Q: The target is FliW, a flagellar assembly factor from Pseudomonadota, possibly just one domain of it. Its sequence is: MQAMTQQTTTAPASQTISDNQGASMMSEPMHSDVSHKDGATLTFNTRFGTVELREDRLLEFPQGLFGFRECTQFGLAKLPSVEGSPLLLLQCVNQPSIAFLVADPSQLGVDITKDDISEALAETSMSASDTQFLTILTLYDQGDSYYLTANLKAPVLINSANRTGQQFIFSNKSYSTQHKL

The starting design is a 67-residue minibinder: SSRDLEVEPQIIRLTDGKALVLFRAQSKTPSPNRRFKVKIIEVEDTPEGLEEAYRLFREWKREVLAQ

What is the site like?

A: It is mostly loops, with a few helix and strand residues. Every structure and every effect on binding here is a computed prediction, not a measurement.

Q: Each mutant is compared with the baseline, the best design so far. Is E6V predicted to favour or disfavour binding?

A: It is predicted to favour binding greatly, and becomes the baseline. The starting design has no reliable placement on FliW, whereas this mutant does. Val6, on the binder's first strand, makes no consistent target contact, so contacts don't explain the gain.

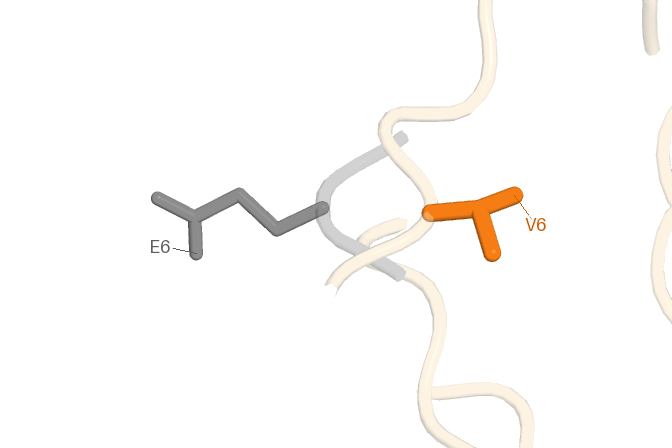
E6V, with the old side chain gray and the new one orange; target residues, blue in close-ups, are too distant to appear here. Dashes in these pictures mark polar contacts in a single prediction; the text counts only contacts that most of the models share.

Q: Is I41M a favourable swap in the predictions?

A: No, unfavourable, so Ile41 stays. Both side chains rest against the target's Tyr147 from the binder's third strand. That contact doesn't explain the difference, though branched isoleucine generally suits a strand better than flexible methionine.

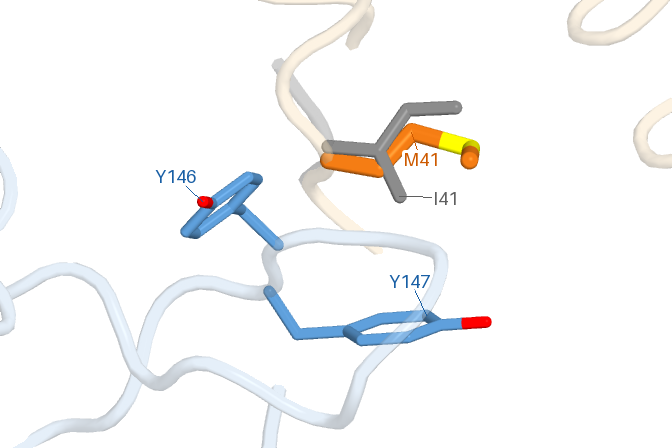
I41M beside the target's Tyr146 and Tyr147.

Q: Say T15S goes into the binder. Predicted gain, loss, or no real change?

A: A large loss. Thr15, in a binder loop, lies against the target's Arg47 and hydrogen-bonds to its backbone through both backbone and side chain. With serine, the binder cannot be placed confidently. Serine keeps the hydroxyl but lacks the methyl, which may steady this contact.

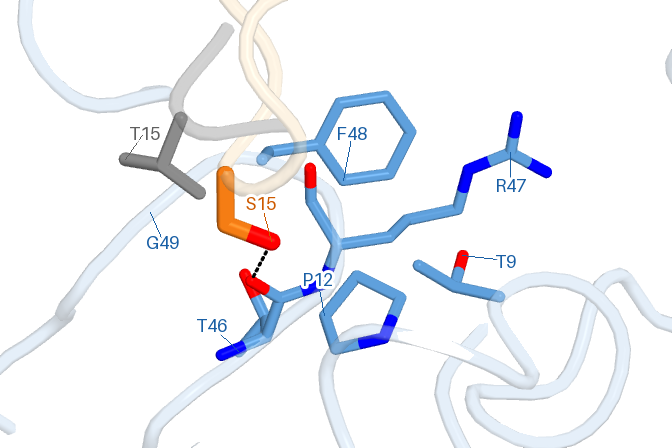
T15S with target residues including Thr46, Arg47 and Phe48.

Q: Is predicted binding lost with R13K and T15S together?

A: Yes, it declines sharply, and neither swap is kept. Arg13, on the binder's first strand, has no lasting target contact to lose, and the mutant has no dependable placement. T15S does this alone, so the result says little about lysine.

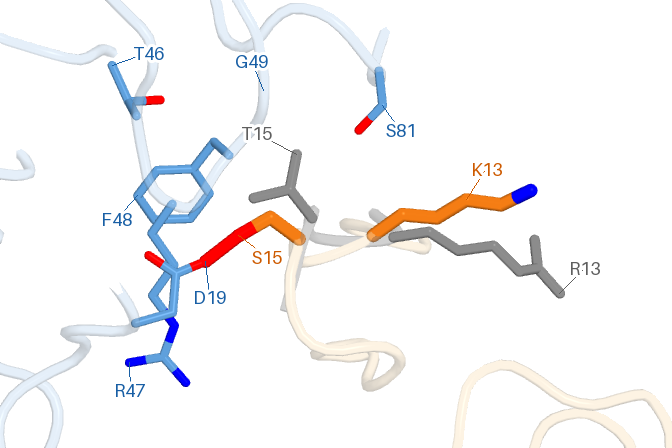
T15S and R13K with target residues including Arg47, Phe48 and Ser81.

Q: Would Q10Y with Q26L be expected to improve on the baseline?

A: Yes, a large improvement, and both carry forward. On the binder's first strand, Gln10 hydrogen-bonds to the backbone of the target's Glu83; Tyr10 instead lies along Gly84, Ser85 and Pro86 of that loop. On the second strand, Leu26 meets the target's Gln107, where glutamine had no regular partner.

The binder also shifts. Its Leu20 leaves the target's Phe48 for Tyr146, its Leu22 and Arg24 reach the target's Leu87 and Pro86 respectively, and its Asp16 loses packing and a salt bridge with the target's Arg47. A broad ring plausibly suits a glycine and proline surface, but neither swap can be credited alone.

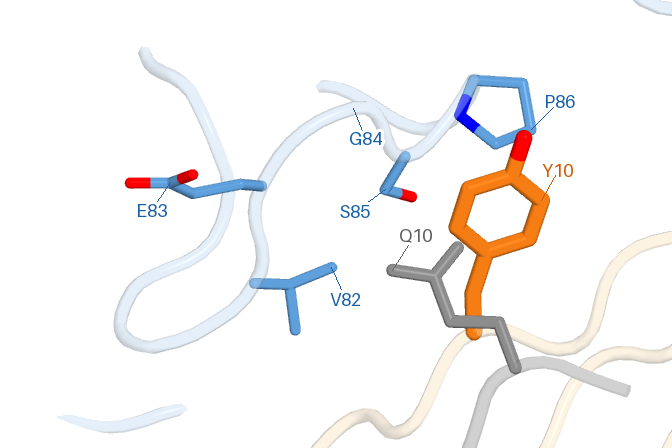
Q10Y beside the target's loop from Val82 to Pro86.

Q: Do R13K and S31G make this a weaker binder in the predictions?

A: No, a stronger one, and the new baseline. The binder's Arg13 only grazes the target's Arg47, Phe48 and Ser81, while Lys13 settles against Ser81 and hydrogen-bonds to it through its own backbone. Binder loop position 31 just brushes the target's Asp111 either way, and the binder's Arg34 loses contact with the target's Gly109. The Ser81 contact may explain the gain, but the swaps aren't separated.

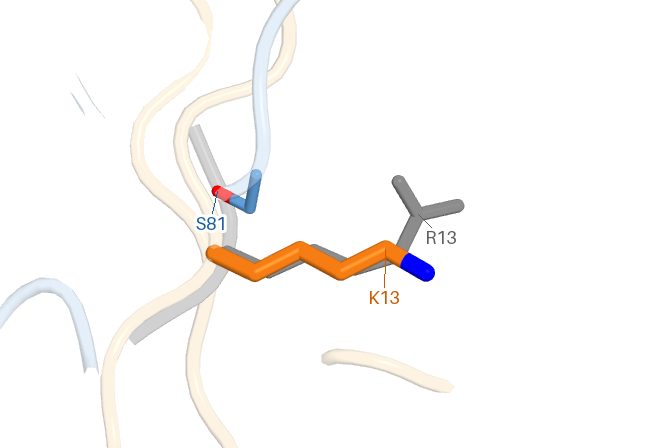
R13K next to the target's Ser81.

Q: Does I12E with R34H favour or disfavour modelled binding?

A: It strongly disfavours it, leaving no convincing placement. In the baseline, first-strand Ile12 sits against the target's Phe48 and Leu79, and the binder's loop residue Arg34 forms a salt bridge with the target's Asp111. Glutamate brings charge to a greasy patch, and histidine is shorter than arginine and mostly neutral, so either could be responsible.

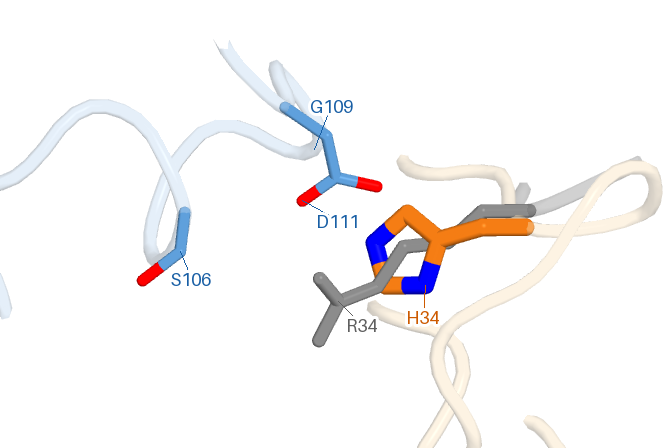
R34H, overlaid on the earlier design's pose, with the target's Ser106, Gly109 and Asp111.

Q: Is Y10T with T15S computed to be favourable?

A: No, very unfavourable, and the binder's position becomes uncertain. Its Tyr10 covers the target's Val82, Gly84, Ser85 and Pro86, which threonine is probably too small to match. But T15S, at the contact with the target's Arg47, is damaging alone in an earlier baseline, so the cost of Y10T is unclear.

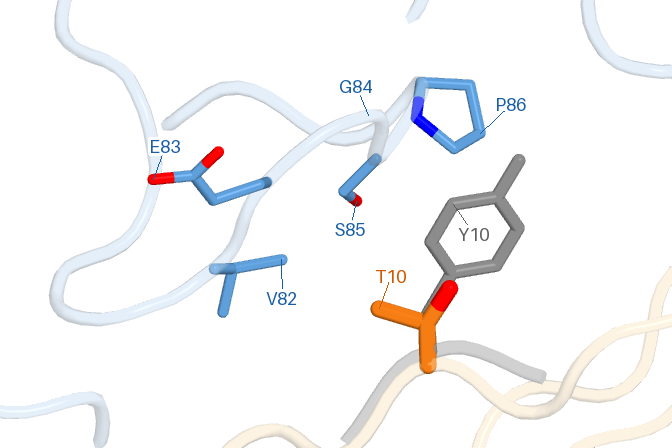
Y10T alongside target residues Val82 through Pro86.

Q: With I40A, is the prediction a gain, a loss, or no real change?

A: A large loss. Ile40, on the binder's third strand, shares a backbone hydrogen bond with the target's Tyr146 and nestles against it and Leu148. Alanine only skims that region, and the bond disappears. The binder's Leu20 also moves from the target's Tyr146 to Leu139. Hydrophobic bulk probably holds these strands together.

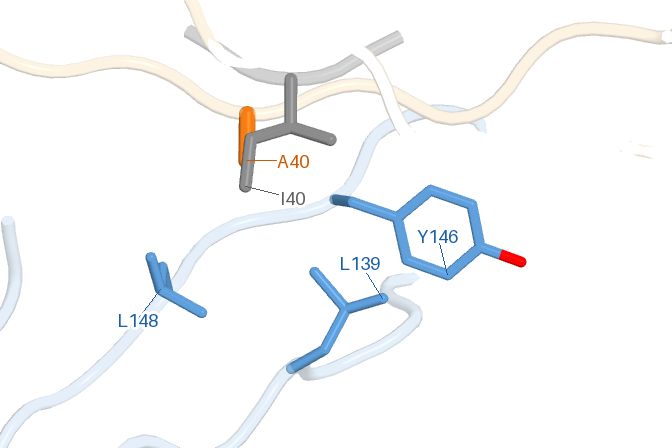
I40A facing the target's Leu139, Tyr146 and Leu148.

Q: Is modelled binding lost with K13T and T15E?

A: Yes, it falls steeply. The binder's Thr13 makes only glancing contacts, giving up lysine's packing and hydrogen bond with the target's Ser81. Its Glu15 keeps the backbone bond to the target's Arg47 but loses threonine's packing, and forms no salt bridge despite the opposite charges. Either loss could matter.

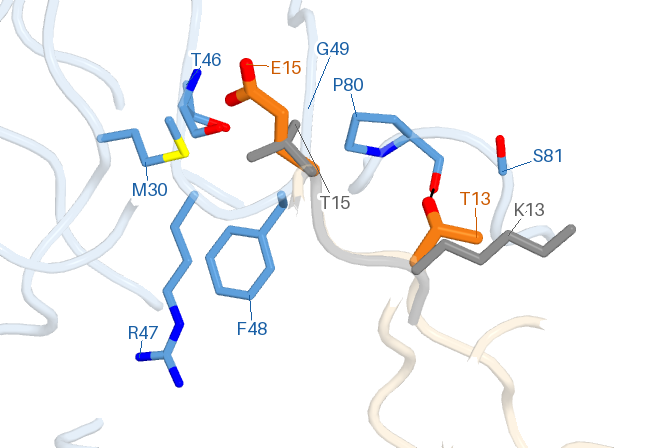
T15E and K13T with target residues including Arg47, Phe48, Pro80 and Ser81.

Q: Would L22I with L26H be expected to improve on the baseline?

A: No, a major setback, with no trustworthy placement. On the binder's second strand, Leu22 contacts the target's Pro86 and Leu87, and Leu26 the target's Gln107. Isoleucine branches closer to the backbone and histidine is more polar; either might spoil the fit.

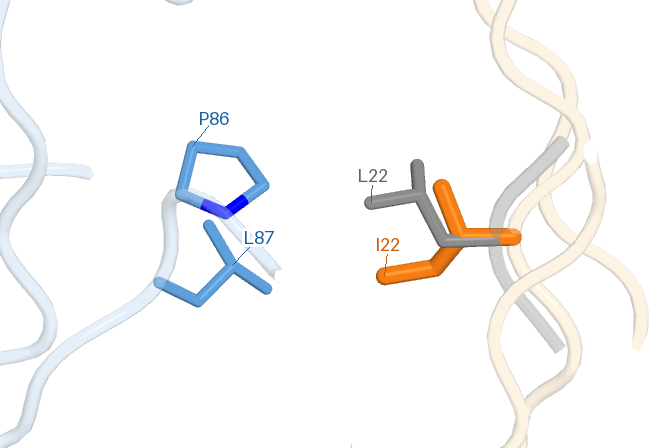
L22I near the target's Pro86 and Leu87.

Q: Does L20G make predicted binding weaker?

A: Yes, much weaker. Leu20, on the binder's second strand, leans on the target's Tyr146, whereas glycine makes no stable contact. Removing the side chain probably leaves a gap, and may loosen the strand too.

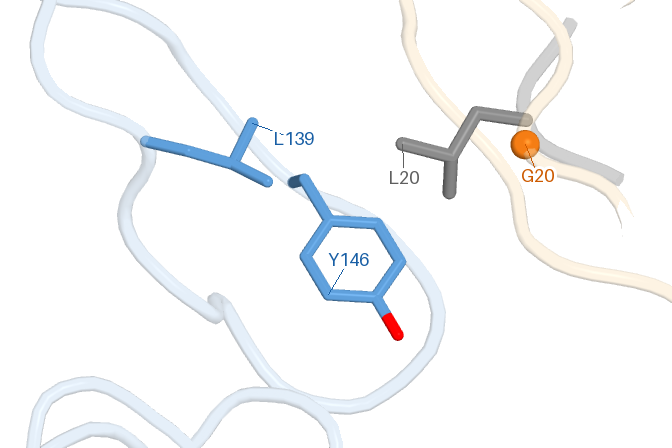
L20G with the target's Leu139 and Tyr146.

Q: Does R34F favour or disfavour computed binding?

A: It disfavours it, so Arg34 stays. This binder loop position trades its salt bridge with the target's Asp111 for packing against the target's Gly109. That suggests the charge pair is worth more here than a ring.

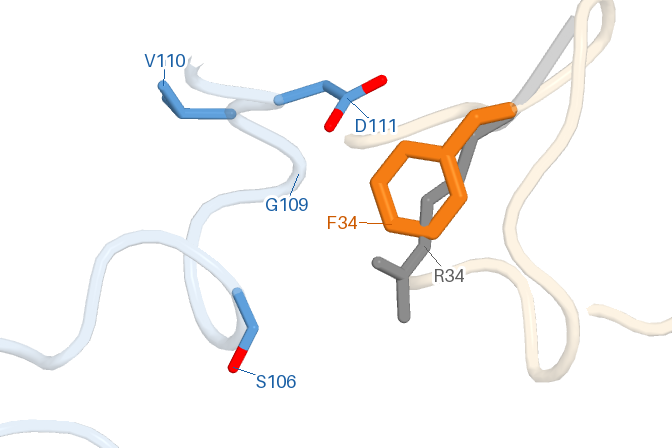
R34F with the target's Ser106, Gly109, Val110 and Asp111.

Q: Is E42R predicted to be a favourable swap?

A: It is about neutral, and the baseline keeps Glu42. On the binder's third strand, both residues touch and hydrogen-bond to the target's Tyr146. Arginine adds a salt bridge to the target's Asp141 and a hydrogen bond to its Gly143 backbone. These bring no clear benefit, perhaps because water competes for such partners.

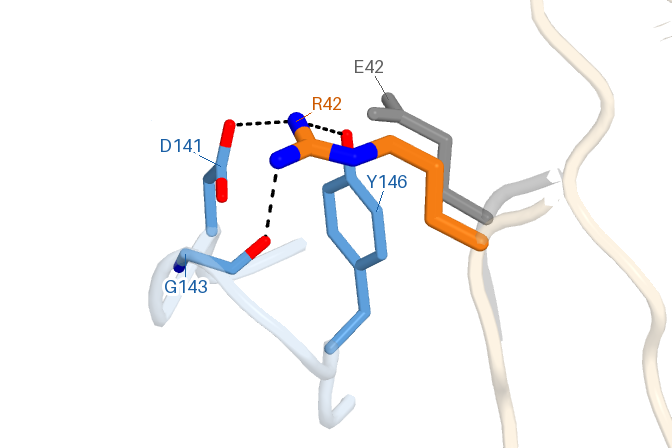
E42R with the target's Asp141, Gly143 and Tyr146.

Q: Say K13F and E42R go in together. Predicted gain, loss, or no real change?

A: A large loss. The binder's Phe13 still touches the target's Ser81, but without the backbone hydrogen bond. Its Arg42 reaches the target's Gly143 backbone and lies against Tyr146, with no hydrogen bond to that tyrosine and no salt bridge. Since E42R alone is about neutral, K13F is the likelier cause, perhaps because the ring fits poorly beside this loop.

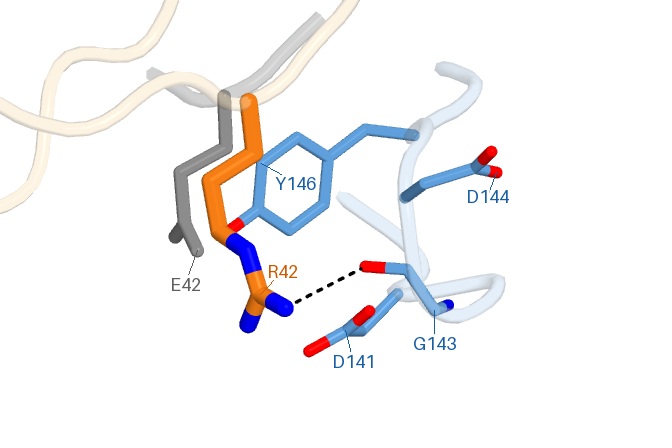
E42R among the target's Asp141, Gly143, Asp144 and Tyr146.

Q: Which design comes out best overall?

A: The one carrying E6V, Q10Y, R13K, Q26L and S31G. It is predicted to bind far better than the start, with a confidently modelled interface. Its sequence is: SSRDLVVEPYIIKLTDGKALVLFRALSKTPGPNRRFKVKIIEVEDTPEGLEEAYRLFREWKREVLAQ

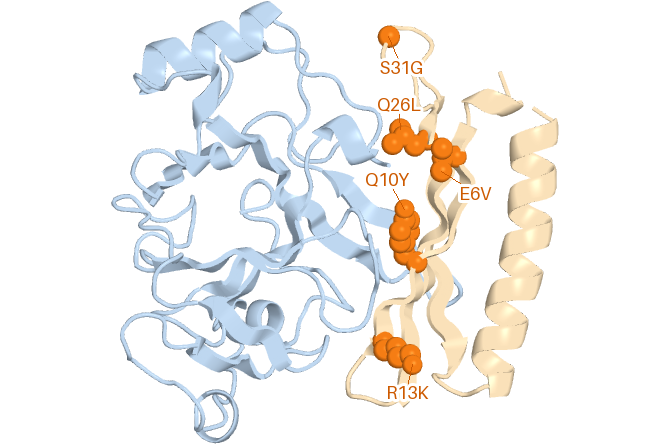
The final complex, with the target pale blue, the binder pale orange and side chains that differ from the start as orange spheres.

Q: What does this target want from a binder?

A: The predictions favour three strands presenting a largely hydrophobic face. On the first, the binder's aromatic Tyr10 covers the target's loop around Gly84, while its Ile12 and Leu14 meet the target's Phe48. On the second, leucines at 20, 22 and 26 meet the target's Tyr146, Leu87 and Gln107. On the third, Ile40 fits against the target's Tyr146 and Leu148, and the binder's Phe36 and Val38, both untested, reach the target's Leu181.

Around that face, they favour polar anchors: threonine at 15 against the target's Arg47, lysine at 13 by its Ser81, and arginine at 34 for its Asp111. The binder's Arg24 hydrogen-bonds to the target's Gln107, and position 42 accepts glutamate or arginine. They also prefer isoleucine to methionine at 41 and, away from the interface, valine to glutamate at 6.

Single swaps argue against shrinking the binder's Thr15, Leu20 or Ile40, or trading Arg34's charge for a ring. Paired swaps warn, less certainly, against charge at 12 and an aromatic at 13.